Scientist: The target is the bacterial addiction module toxin RelE: MTCAAYRVDRRPEYRQDLNAIEAWIAQDNASAAIDMWLWIDGQVDHLADPNFPRRTSTRVNGAHELVAHENYIVYFDQNEDQCVVTVHAVVHVARITPPPFHR

The starting nanobody, numbered sequentially along its chain: QVQLVESGGGSVQAGGSLRLSCAASGSTLSDYSYGWFRQAPGKEREGVAALKTNTGSTYYADSVKGRFTVSLDNAKNTVYLQMNSLKPEDTALYYCAAYEKPKPGKPGPPPPVYWGQGTQVTVSA

Folding the sequences together gives this model.
């Protein structure tokens, strides 16, 4: 069944990652930290649109990637039966290792 | 043309409360997301809170979490910052700002596109 829209479910791990990114930026530029928080989480909102590109990760088997910013990649998967996108993590590209989540 | 006008600032003793209002005109609240910022004398402007109008999701700086609440009233086209348990270190000029919603395929994050002129909050010990 083709989904008309996806519900975007943000895992606690993603929220922790996003808050840590904000906190790290805020140490150097307190006003820019909110700009980035809104930007990354706003790009994640686009995953609700079934026409928004779903790129398969070459780094994490079975996951999808969203390049939310040149320095930040969001990892997610999706359930086509329930029309749910599950957002697991956001990682700085300089610190990229396999995301700490399990399928 | 979007205009943002803050109000509700003033002087209050520590432990008190204030509610700031950010009245928007020239657009609907749902066209933007909003941030609250503050700048104390001699310090850089810092982000305090944000509200995504499409989802209702909020962000709070650690220094205000649990004490401040952002909300909106679509009928009045106004964003609010409820500030409770105020401390002298909350003394600052408070601004609201509007962000364009992120567009796919664009570089970001852009800064806010509209700023209010600010409202003063002074918290005495």
């Amino acid at each position: 069944m083709t989904c008309a829209a996806y519900r975007v479910d943000r895992r606690p791990e993603y929220r922790q990652d996003l808050n840590a990114i904000e906190a790290w930026i805020a140490q150097d530029n307190a006003s820019a930290a909110i700009d980035m928080w809104l930007w990354i989480d706003g790009q994640v909102d686009h995953l609700a649109d079934p026409n928004f590109p779903r790129r398969t990760s070459t780094r994490v088997n079975g996951a999808h990637e969203l390049v939310a910013h040149e320095n930040y990649i969001v990892y997610f998967d999706q359930n086509e039966d329930q029309c749910v996108v599950t957002v697991h993590a956001v990682v700085h590209v300089a610190r990229i290792t396999p995301p700490p989540f399990h399928r | 043309q979007v205009q943002l006008v803050e109000s509700g600032g003033g002087s209050v003793q520590a432990g008190g409360s204030l509610r700031l209002s950010c009245a928007a005109s020239g657009s609907t609240l749902s066209d933007y997301s909003y941030g609250w910022f503050r700048q104390a004398p001699g310090k850089e402007r810092e982000g305090v809170a944000a509200l995504k109008t499409n989802t209702g999701s909020t962000y709070y700086a650690d220094s205000v979490k649990g004490r401040f609440t952002v909300s909106l009233d679509n009928a009045k086209n106004t964003v609010y910052l409820q500030m409770n348990s105020l401390k002298p270190e909350d003394t600052a000029l408070y601004y609201c700002a509007a962000y364009e919603k992120p567009k796919p395929g664009k570089p970001g994050p852009p800064p806010p596109v509209y700023w209010g002129q600010g409202t003063q909050v002074t918290v005495s010990a």

Where does it sit?

Colleague: Mainly on the target's helical stretch from Ile34 to His46, which mixes hydrophobic Trp37, Leu38 and Trp39 with acidic Asp35, Asp41 and Asp45. Target Arg10, Glu22 and His69 flank it. Every structure and binding effect here is computed, not measured. Each mutant is compared with the parent, the best nanobody so far.

Scientist: Is Ser33→Lys + Pro109→Lys + Pro112→Glu something I'd regret ordering?

Colleague: Probably; predicted binding gets far worse, and no reliable complex emerges. In the parent, CDR3's Pro109 rests against target Asp35, Met36 and Trp39, while the other two positions only graze RelE. Trading that compact ring for a flexible, charged chain may be costly, though all three changed together.

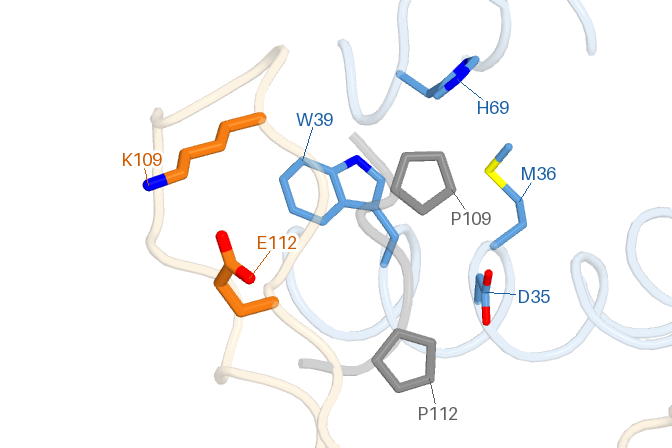
Pro109→Lys + Pro112→Glu overlaid on the parent's pose near target Asp35, Met36 and Trp39, with old side chains gray, new ones orange and target residues blue. Here and below, any dashes link polar atoms that lie close in one sampled model; the description keeps to bonds found in a majority of the models.

Scientist: Is Pro102→Gln + Pro109→Leu going to bind worse?

Colleague: Yes, far worse in the prediction, with no dependable placement. Both CDR3 prolines lie against target Trp39, and Pro102 also meets Gly42. Leucine is hydrophobic too, so ring shape and loop stiffness may be what's missing.

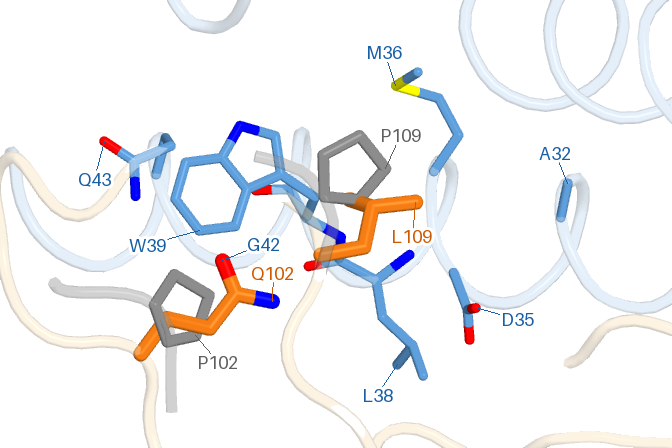
Pro102→Gln + Pro109→Leu beside target Met36, Trp39 and Gly42.

Scientist: Is Lys52→Arg + Tyr59→Glu + Tyr99→His + Pro104→Gly harmful or helpful?

Colleague: Predicted to be very harmful; the binding position becomes uncertain. The parent's Lys52 forms salt bridges with target Asp41 and Asp45. Its Tyr59 and Tyr99 cover target Ile34 and hydrogen-bond to Glu22 and Asp35, respectively, while Pro104 meets target His46 and Phe52. Too much changes to assign blame.

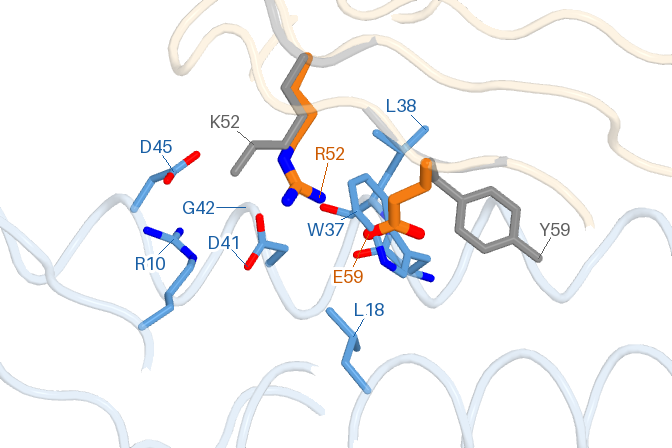
Lys52→Arg + Tyr59→Glu overlaid on the parent's pose near target Arg10, Trp37 and Asp41.

Scientist: With Lys103→Pro + Pro107→Thr + Gly108→Glu, does the binder become less sticky?

Colleague: No, it's predicted to become stickier, so this becomes the parent. Pro103 keeps the backbone hydrogen bond to target Gln43 and adds contact with Trp39. Glu108 leans on target His69 and hydrogen-bonds to it, as glycine's backbone did, despite acidic Glu70 nearby. Thr107 stays peripheral. The binder's Gly105 and Lys106 engage too, though Tyr59 loses its hydrogen bond. A better-seated CDR3 may explain the gain.

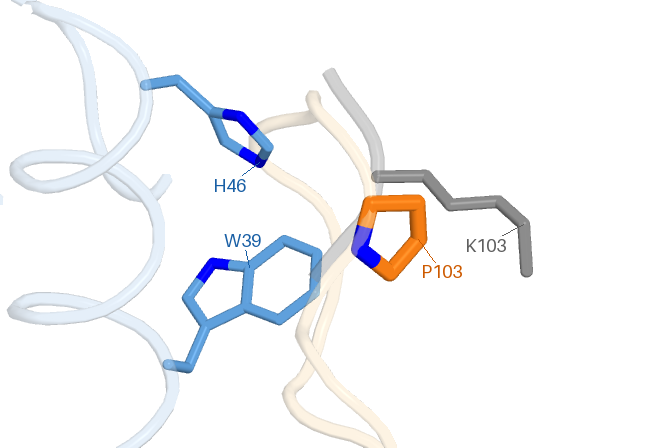
Lys103→Pro with target Trp39 and His46.

Scientist: Before I put Ala50→Val + Thr58→Phe on the order sheet, does it hurt binding?

Colleague: Yes, predicted binding suffers badly, leaving no trustworthy arrangement. CDR2's Ala50 sits against target Ile34 and Trp37, and Thr58 just brushes Trp37. Extra bulk at either position might crowd the helix.

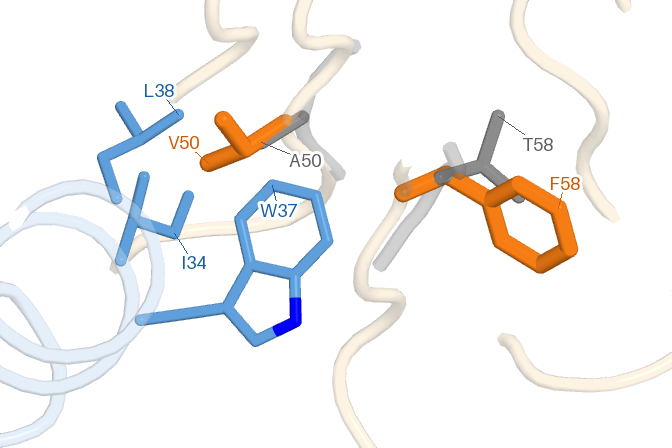
Ala50→Val + Thr58→Phe overlaid on the parent's pose near target Ile34, Trp37 and Leu38.

Scientist: Would I regret Thr55→Trp + Gly105→Met + Glu108→Asn?

Colleague: Probably; modelled binding drops sharply. Met105 loses glycine's backbone hydrogen bond to target Gln43, Asn108 hardly reaches His69, and Trp55 finds no lasting partner. The binder's Asn54 also loses its bond to target Asp45. A few contacts appear elsewhere, but apparently don't compensate.

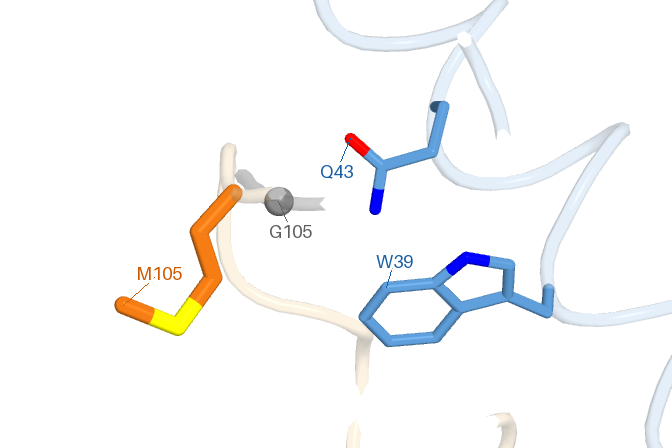
Gly105→Met near target Trp39 and Gln43.

Scientist: Will Lys52→Leu + Pro110→Gln bind worse?

Colleague: Yes, far worse by prediction, with no convincing docking. Leucine can't replace lysine's polar bonds to target Asp41 and Asp45, and glutamine removes a proline ring from Trp39. Either could matter.

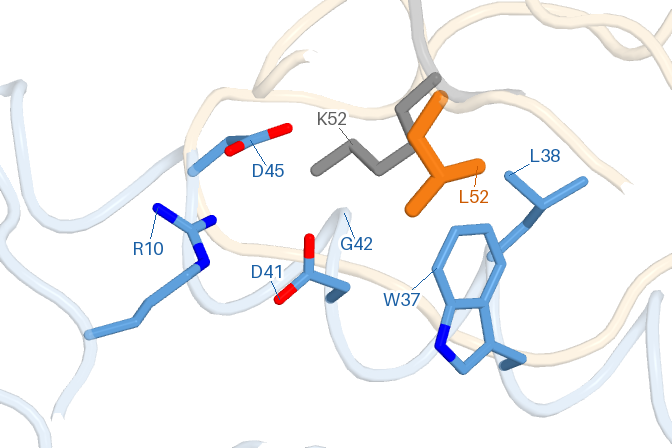
Lys52→Leu overlaid on the parent's pose near target Arg10, Asp41 and Asp45.

Scientist: Is Tyr99→Asp + Pro104→Arg harmful or helpful to the complex?

Colleague: Very harmful in the prediction, which settles on no clear complex. Aspartate would remove the ring covering target Ile34 and Leu38 and put negative charge beside Asp35. Arginine replaces the proline lying against target His46 and Phe52.

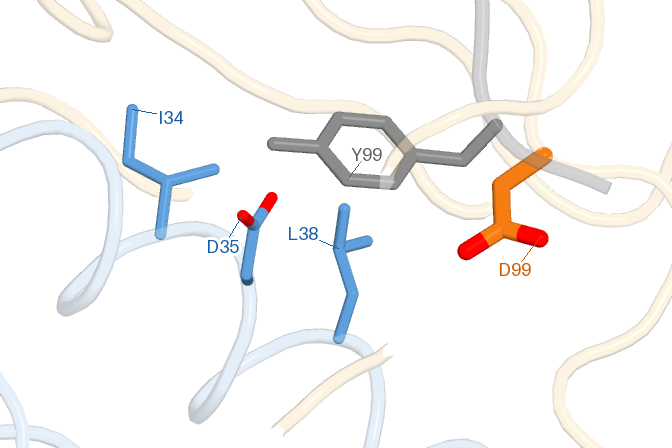
Tyr99→Asp beside target Ile34, Asp35 and Leu38.

Scientist: Does Tyr99→Phe + Pro102→Tyr + Lys106→Tyr make it less sticky?

Colleague: Yes, much less, as modelled. Without the hydroxyl, Phe99 loses the hydrogen bond to target Asp35, and its Ile34 contact goes too. Tyr102 gives up target Trp39, Gly42 and the backbone bond to His46, while Tyr106 leaves the Val67 to Glu70 segment. Much of CDR3 seems to loosen.

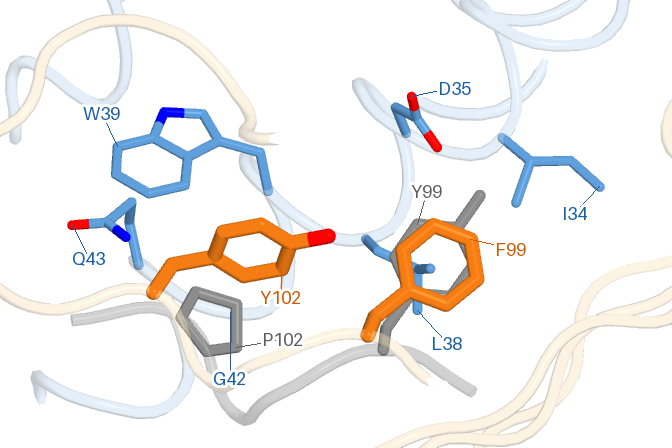
Pro102→Tyr + Tyr99→Phe with target Asp35, Leu38 and Trp39.

Scientist: Before I order Ser33→Asn + Tyr99→Ser, does it hurt binding?

Colleague: Yes, predicted binding suffers greatly. CDR1's Asn33 makes fuller contact with target Leu38 than serine did. Ser99 still hydrogen-bonds to target Asp35 but no longer covers Ile34 or Leu38, and the binder's Ala50 and framework Gly47 lose contacts. A hydroxyl without the ring seems insufficient.

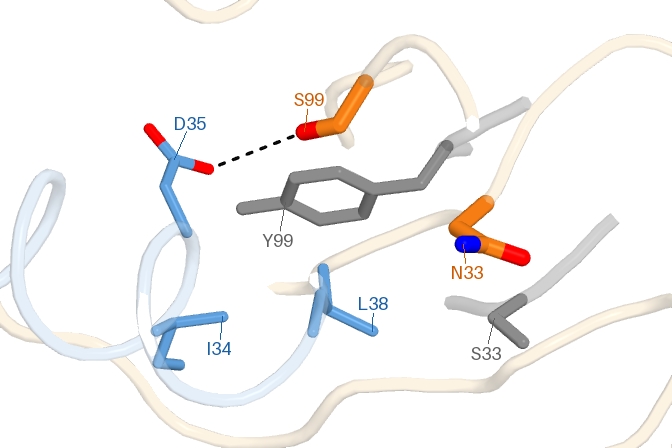
Tyr99→Ser + Ser33→Asn near target Ile34, Asp35 and Leu38.

Scientist: Is Ser33→Asn + Lys52→Asn something I'd regret?

Colleague: No, it improves predicted binding, and both are carried forward. Asn33 again meets target Leu38. Asn52 replaces the salt bridges with hydrogen bonds to target Asp41 and Asp45, and removes a positive charge from beside Arg10. That relief may outweigh the lost lysine contacts. Since Asn33 appears in both mutants, Ser99 looks like the previous one's problem.

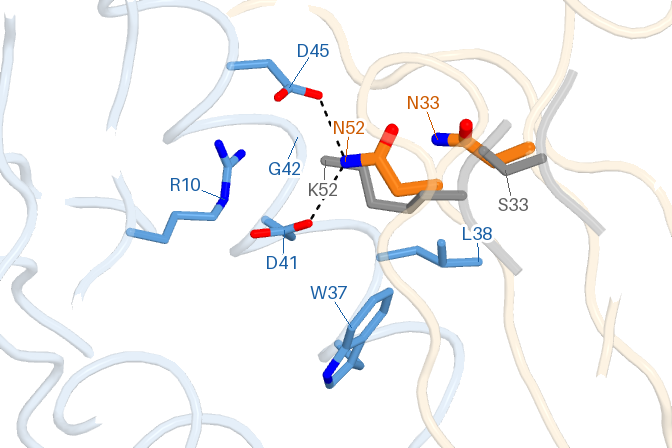
Lys52→Asn + Ser33→Asn with target Arg10, Leu38, Asp41 and Asp45.

Scientist: Is Leu29→Ile + Tyr34→Ile + Thr55→Ser + Lys106→Arg going to bind worse?

Colleague: No, better by prediction, making it the new parent. Ser55 hydrogen-bonds to target Asp41, which threonine only skimmed. Arg106 keeps lysine's contacts with target Val67, His69 and Glu70. The binder's Ile29 stays off the interface and its Ile34 remains marginal. The new bond is a plausible contributor, but isn't tested alone.

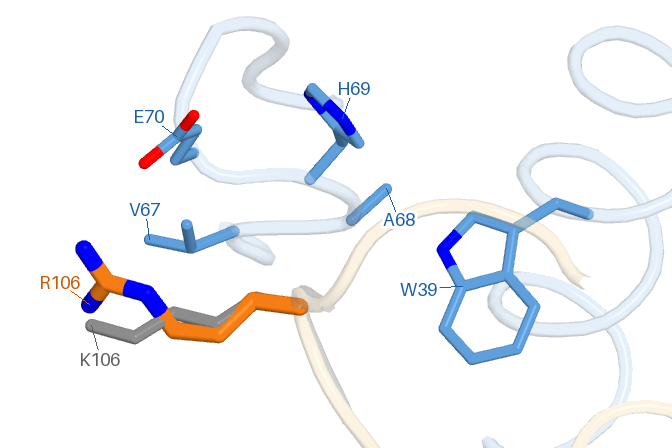
Lys106→Arg beside target Val67, His69 and Glu70.

Scientist: Is Tyr59→Val + Tyr99→Ser + Gly105→Trp harmful or helpful?

Colleague: Harmful, as computed. Val59 still touches target Glu22 and Trp37 but loses Asn19, Ile34 and the Glu22 hydrogen bond that the parent has regained. Ser99 makes no lasting contact, Trp105 loses the backbone bond to target Gln43, and the loop's hold on His69 weakens.

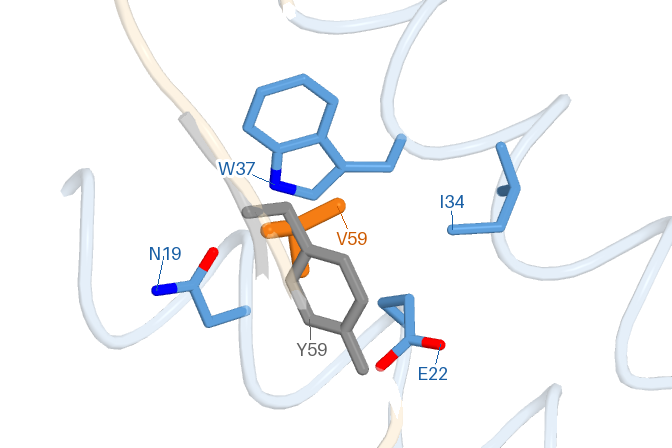
Tyr59→Val with target Asn19, Glu22, Ile34 and Trp37.

Scientist: With Ala50→Phe + Thr107→Asn + Glu108→Tyr, does it become less sticky?

Colleague: Yes, far less in the prediction, and its position is unresolved. Ala50 now nestles among target Ile34, Trp37 and Leu38, where phenylalanine may not fit. Tyr108 replaces the glutamate bonded to target His69, while position 107 had little contact to lose.

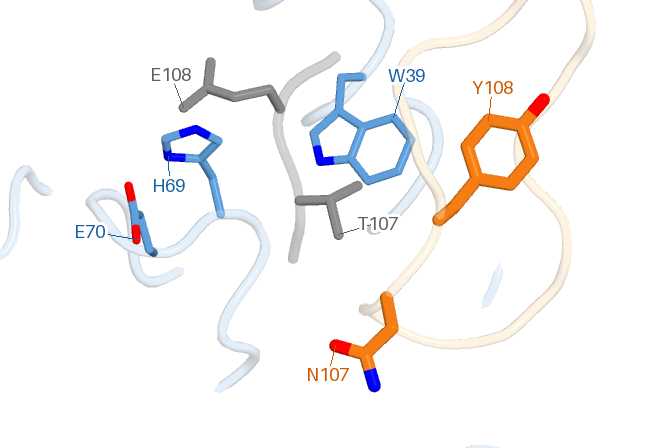
Glu108→Tyr + Thr107→Asn overlaid on the parent's pose near target Trp39, His69 and Glu70.

Scientist: Before Pro104→Thr + Arg106→Phe + Pro112→Tyr goes on the sheet, does it hurt?

Colleague: Yes, modelled binding suffers. Thr104 preserves the contacts with target His46 and Phe52, but Phe106 loses Val67, His69 and the backbone bond to Glu70. Tyr112 has no steady partner. The binder's Gly105 and Glu108 also lose hydrogen bonds, suggesting the loop shifts.

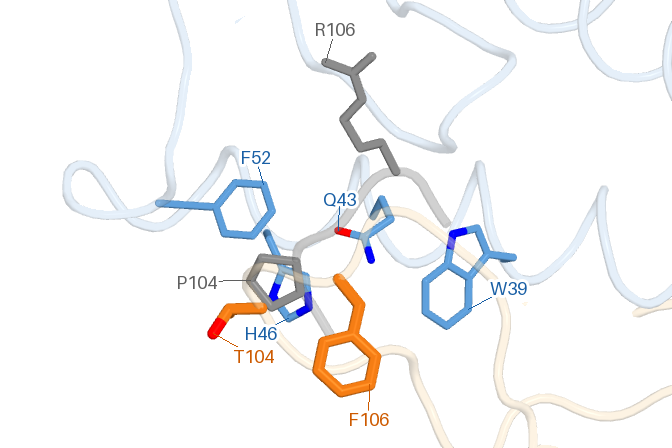
Arg106→Phe + Pro104→Thr near target Trp39, His46 and Phe52, with the parent overlaid on the mutant's pose.

Scientist: Would I regret Asn33→Asp + Arg106→Tyr?

Colleague: Not really; predicted binding is about unchanged, and the parent stays. Asp33 still meets target Leu38, and Tyr106 keeps Val67, His69 and the backbone bond to Glu70. So position 106 seems not to need a positive charge, and tyrosine's earlier detachment may reflect the accompanying mutations.

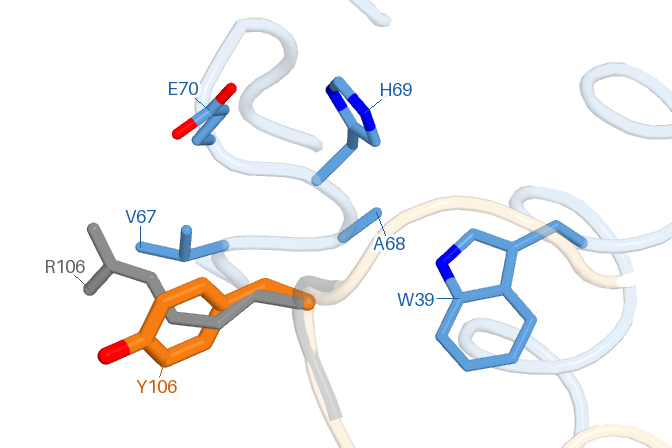
Arg106→Tyr beside target Val67, His69 and Glu70.

Scientist: Is Ile34→Leu + Ala50→Val + Arg106→Ile going to bind worse?

Colleague: Yes, far worse, as predicted. Val50 keeps alanine's partners, and the binder's Leu34 loses only a glancing contact. Ile106 stays against the target's Val67 to Glu70 segment but without the backbone bond. Framework Phe37 and Gly47 lose target Ser31 and Ala30, respectively. Valine might nudge the body outward, though the contacts don't establish that.

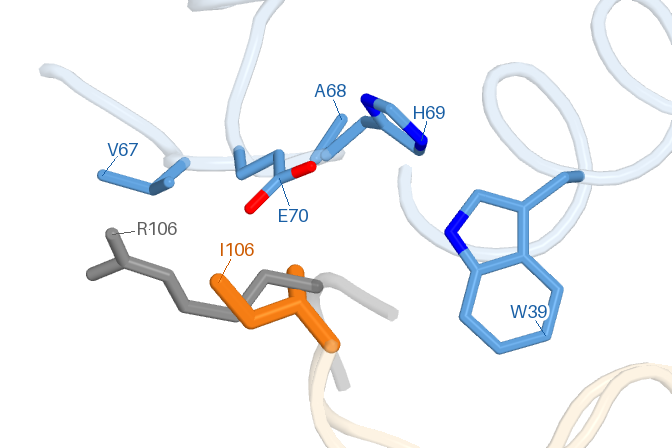
Arg106→Ile beside target Val67, Ala68, His69 and Glu70.

Scientist: Is Asn52→Ile + Ser55→Val + Pro109→Ala + Pro111→Ile harmful or helpful?

Colleague: Very harmful, by prediction. Ile52 and Val55 have no side-chain donors for the target's aspartates, so those hydrogen bonds vanish. Ala109 gives up target Asp35 and Met36 and scarcely reaches Trp39. Ile111 gains contact with that tryptophan, apparently too little to compensate.

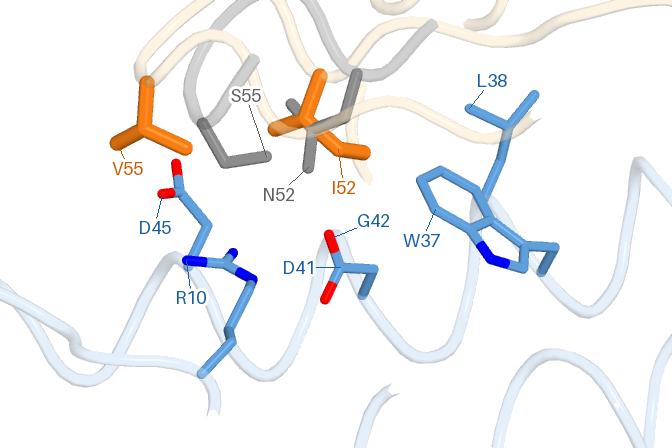
Asn52→Ile + Ser55→Val with target Arg10, Asp41 and Asp45.

Scientist: Which design comes out best overall?

Colleague: The one carrying Leu29→Ile + Ser33→Asn + Tyr34→Ile + Lys52→Asn + Thr55→Ser + Lys103→Pro + Lys106→Arg + Pro107→Thr + Gly108→Glu. It's predicted to bind far better than the start, with a confidently modelled interface: QVQLVESGGGSVQAGGSLRLSCAASGSTISDYNIGWFRQAPGKEREGVAALNTNSGSTYYADSVKGRFTVSLDNAKNTVYLQMNSLKPEDTALYYCAAYEKPPPGRTEPPPPVYWGQGTQVTVSA

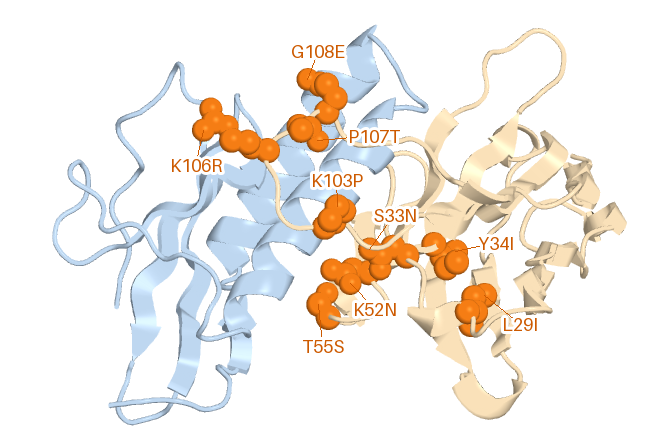
The final complex, with the target pale blue, the binder pale orange and side chains that differ from the start as orange spheres.

Scientist: So what does this target want from a binder?

Colleague: The predictions favor small, neutral hydrogen-bond donors at binder positions 52, 54 and 55, facing target Asp41 and Asp45 beside Arg10. They favor tyrosines at 59 and 99, whose rings cover the hydrophobic helix face while their hydroxyls reach target Glu22 and Asp35, with little Ala50 against the same face.

In CDR3, they favor prolines at 102, 103, 109 and 110 around target Trp39, and Pro104 against His46 and Phe52. Gly105 bonds to target Gln43 and Glu108 to His69. Position 106 accepts lysine, arginine or tyrosine when its backbone bond to target Glu70 survives.

They argue against enlarging binder positions 50 or 105, putting hydrophobic side chains at 52 or 55, and replacing the tyrosines at 59 and 99 or the prolines around target Trp39. Because every mutant combines mutations, these preferences remain inferences.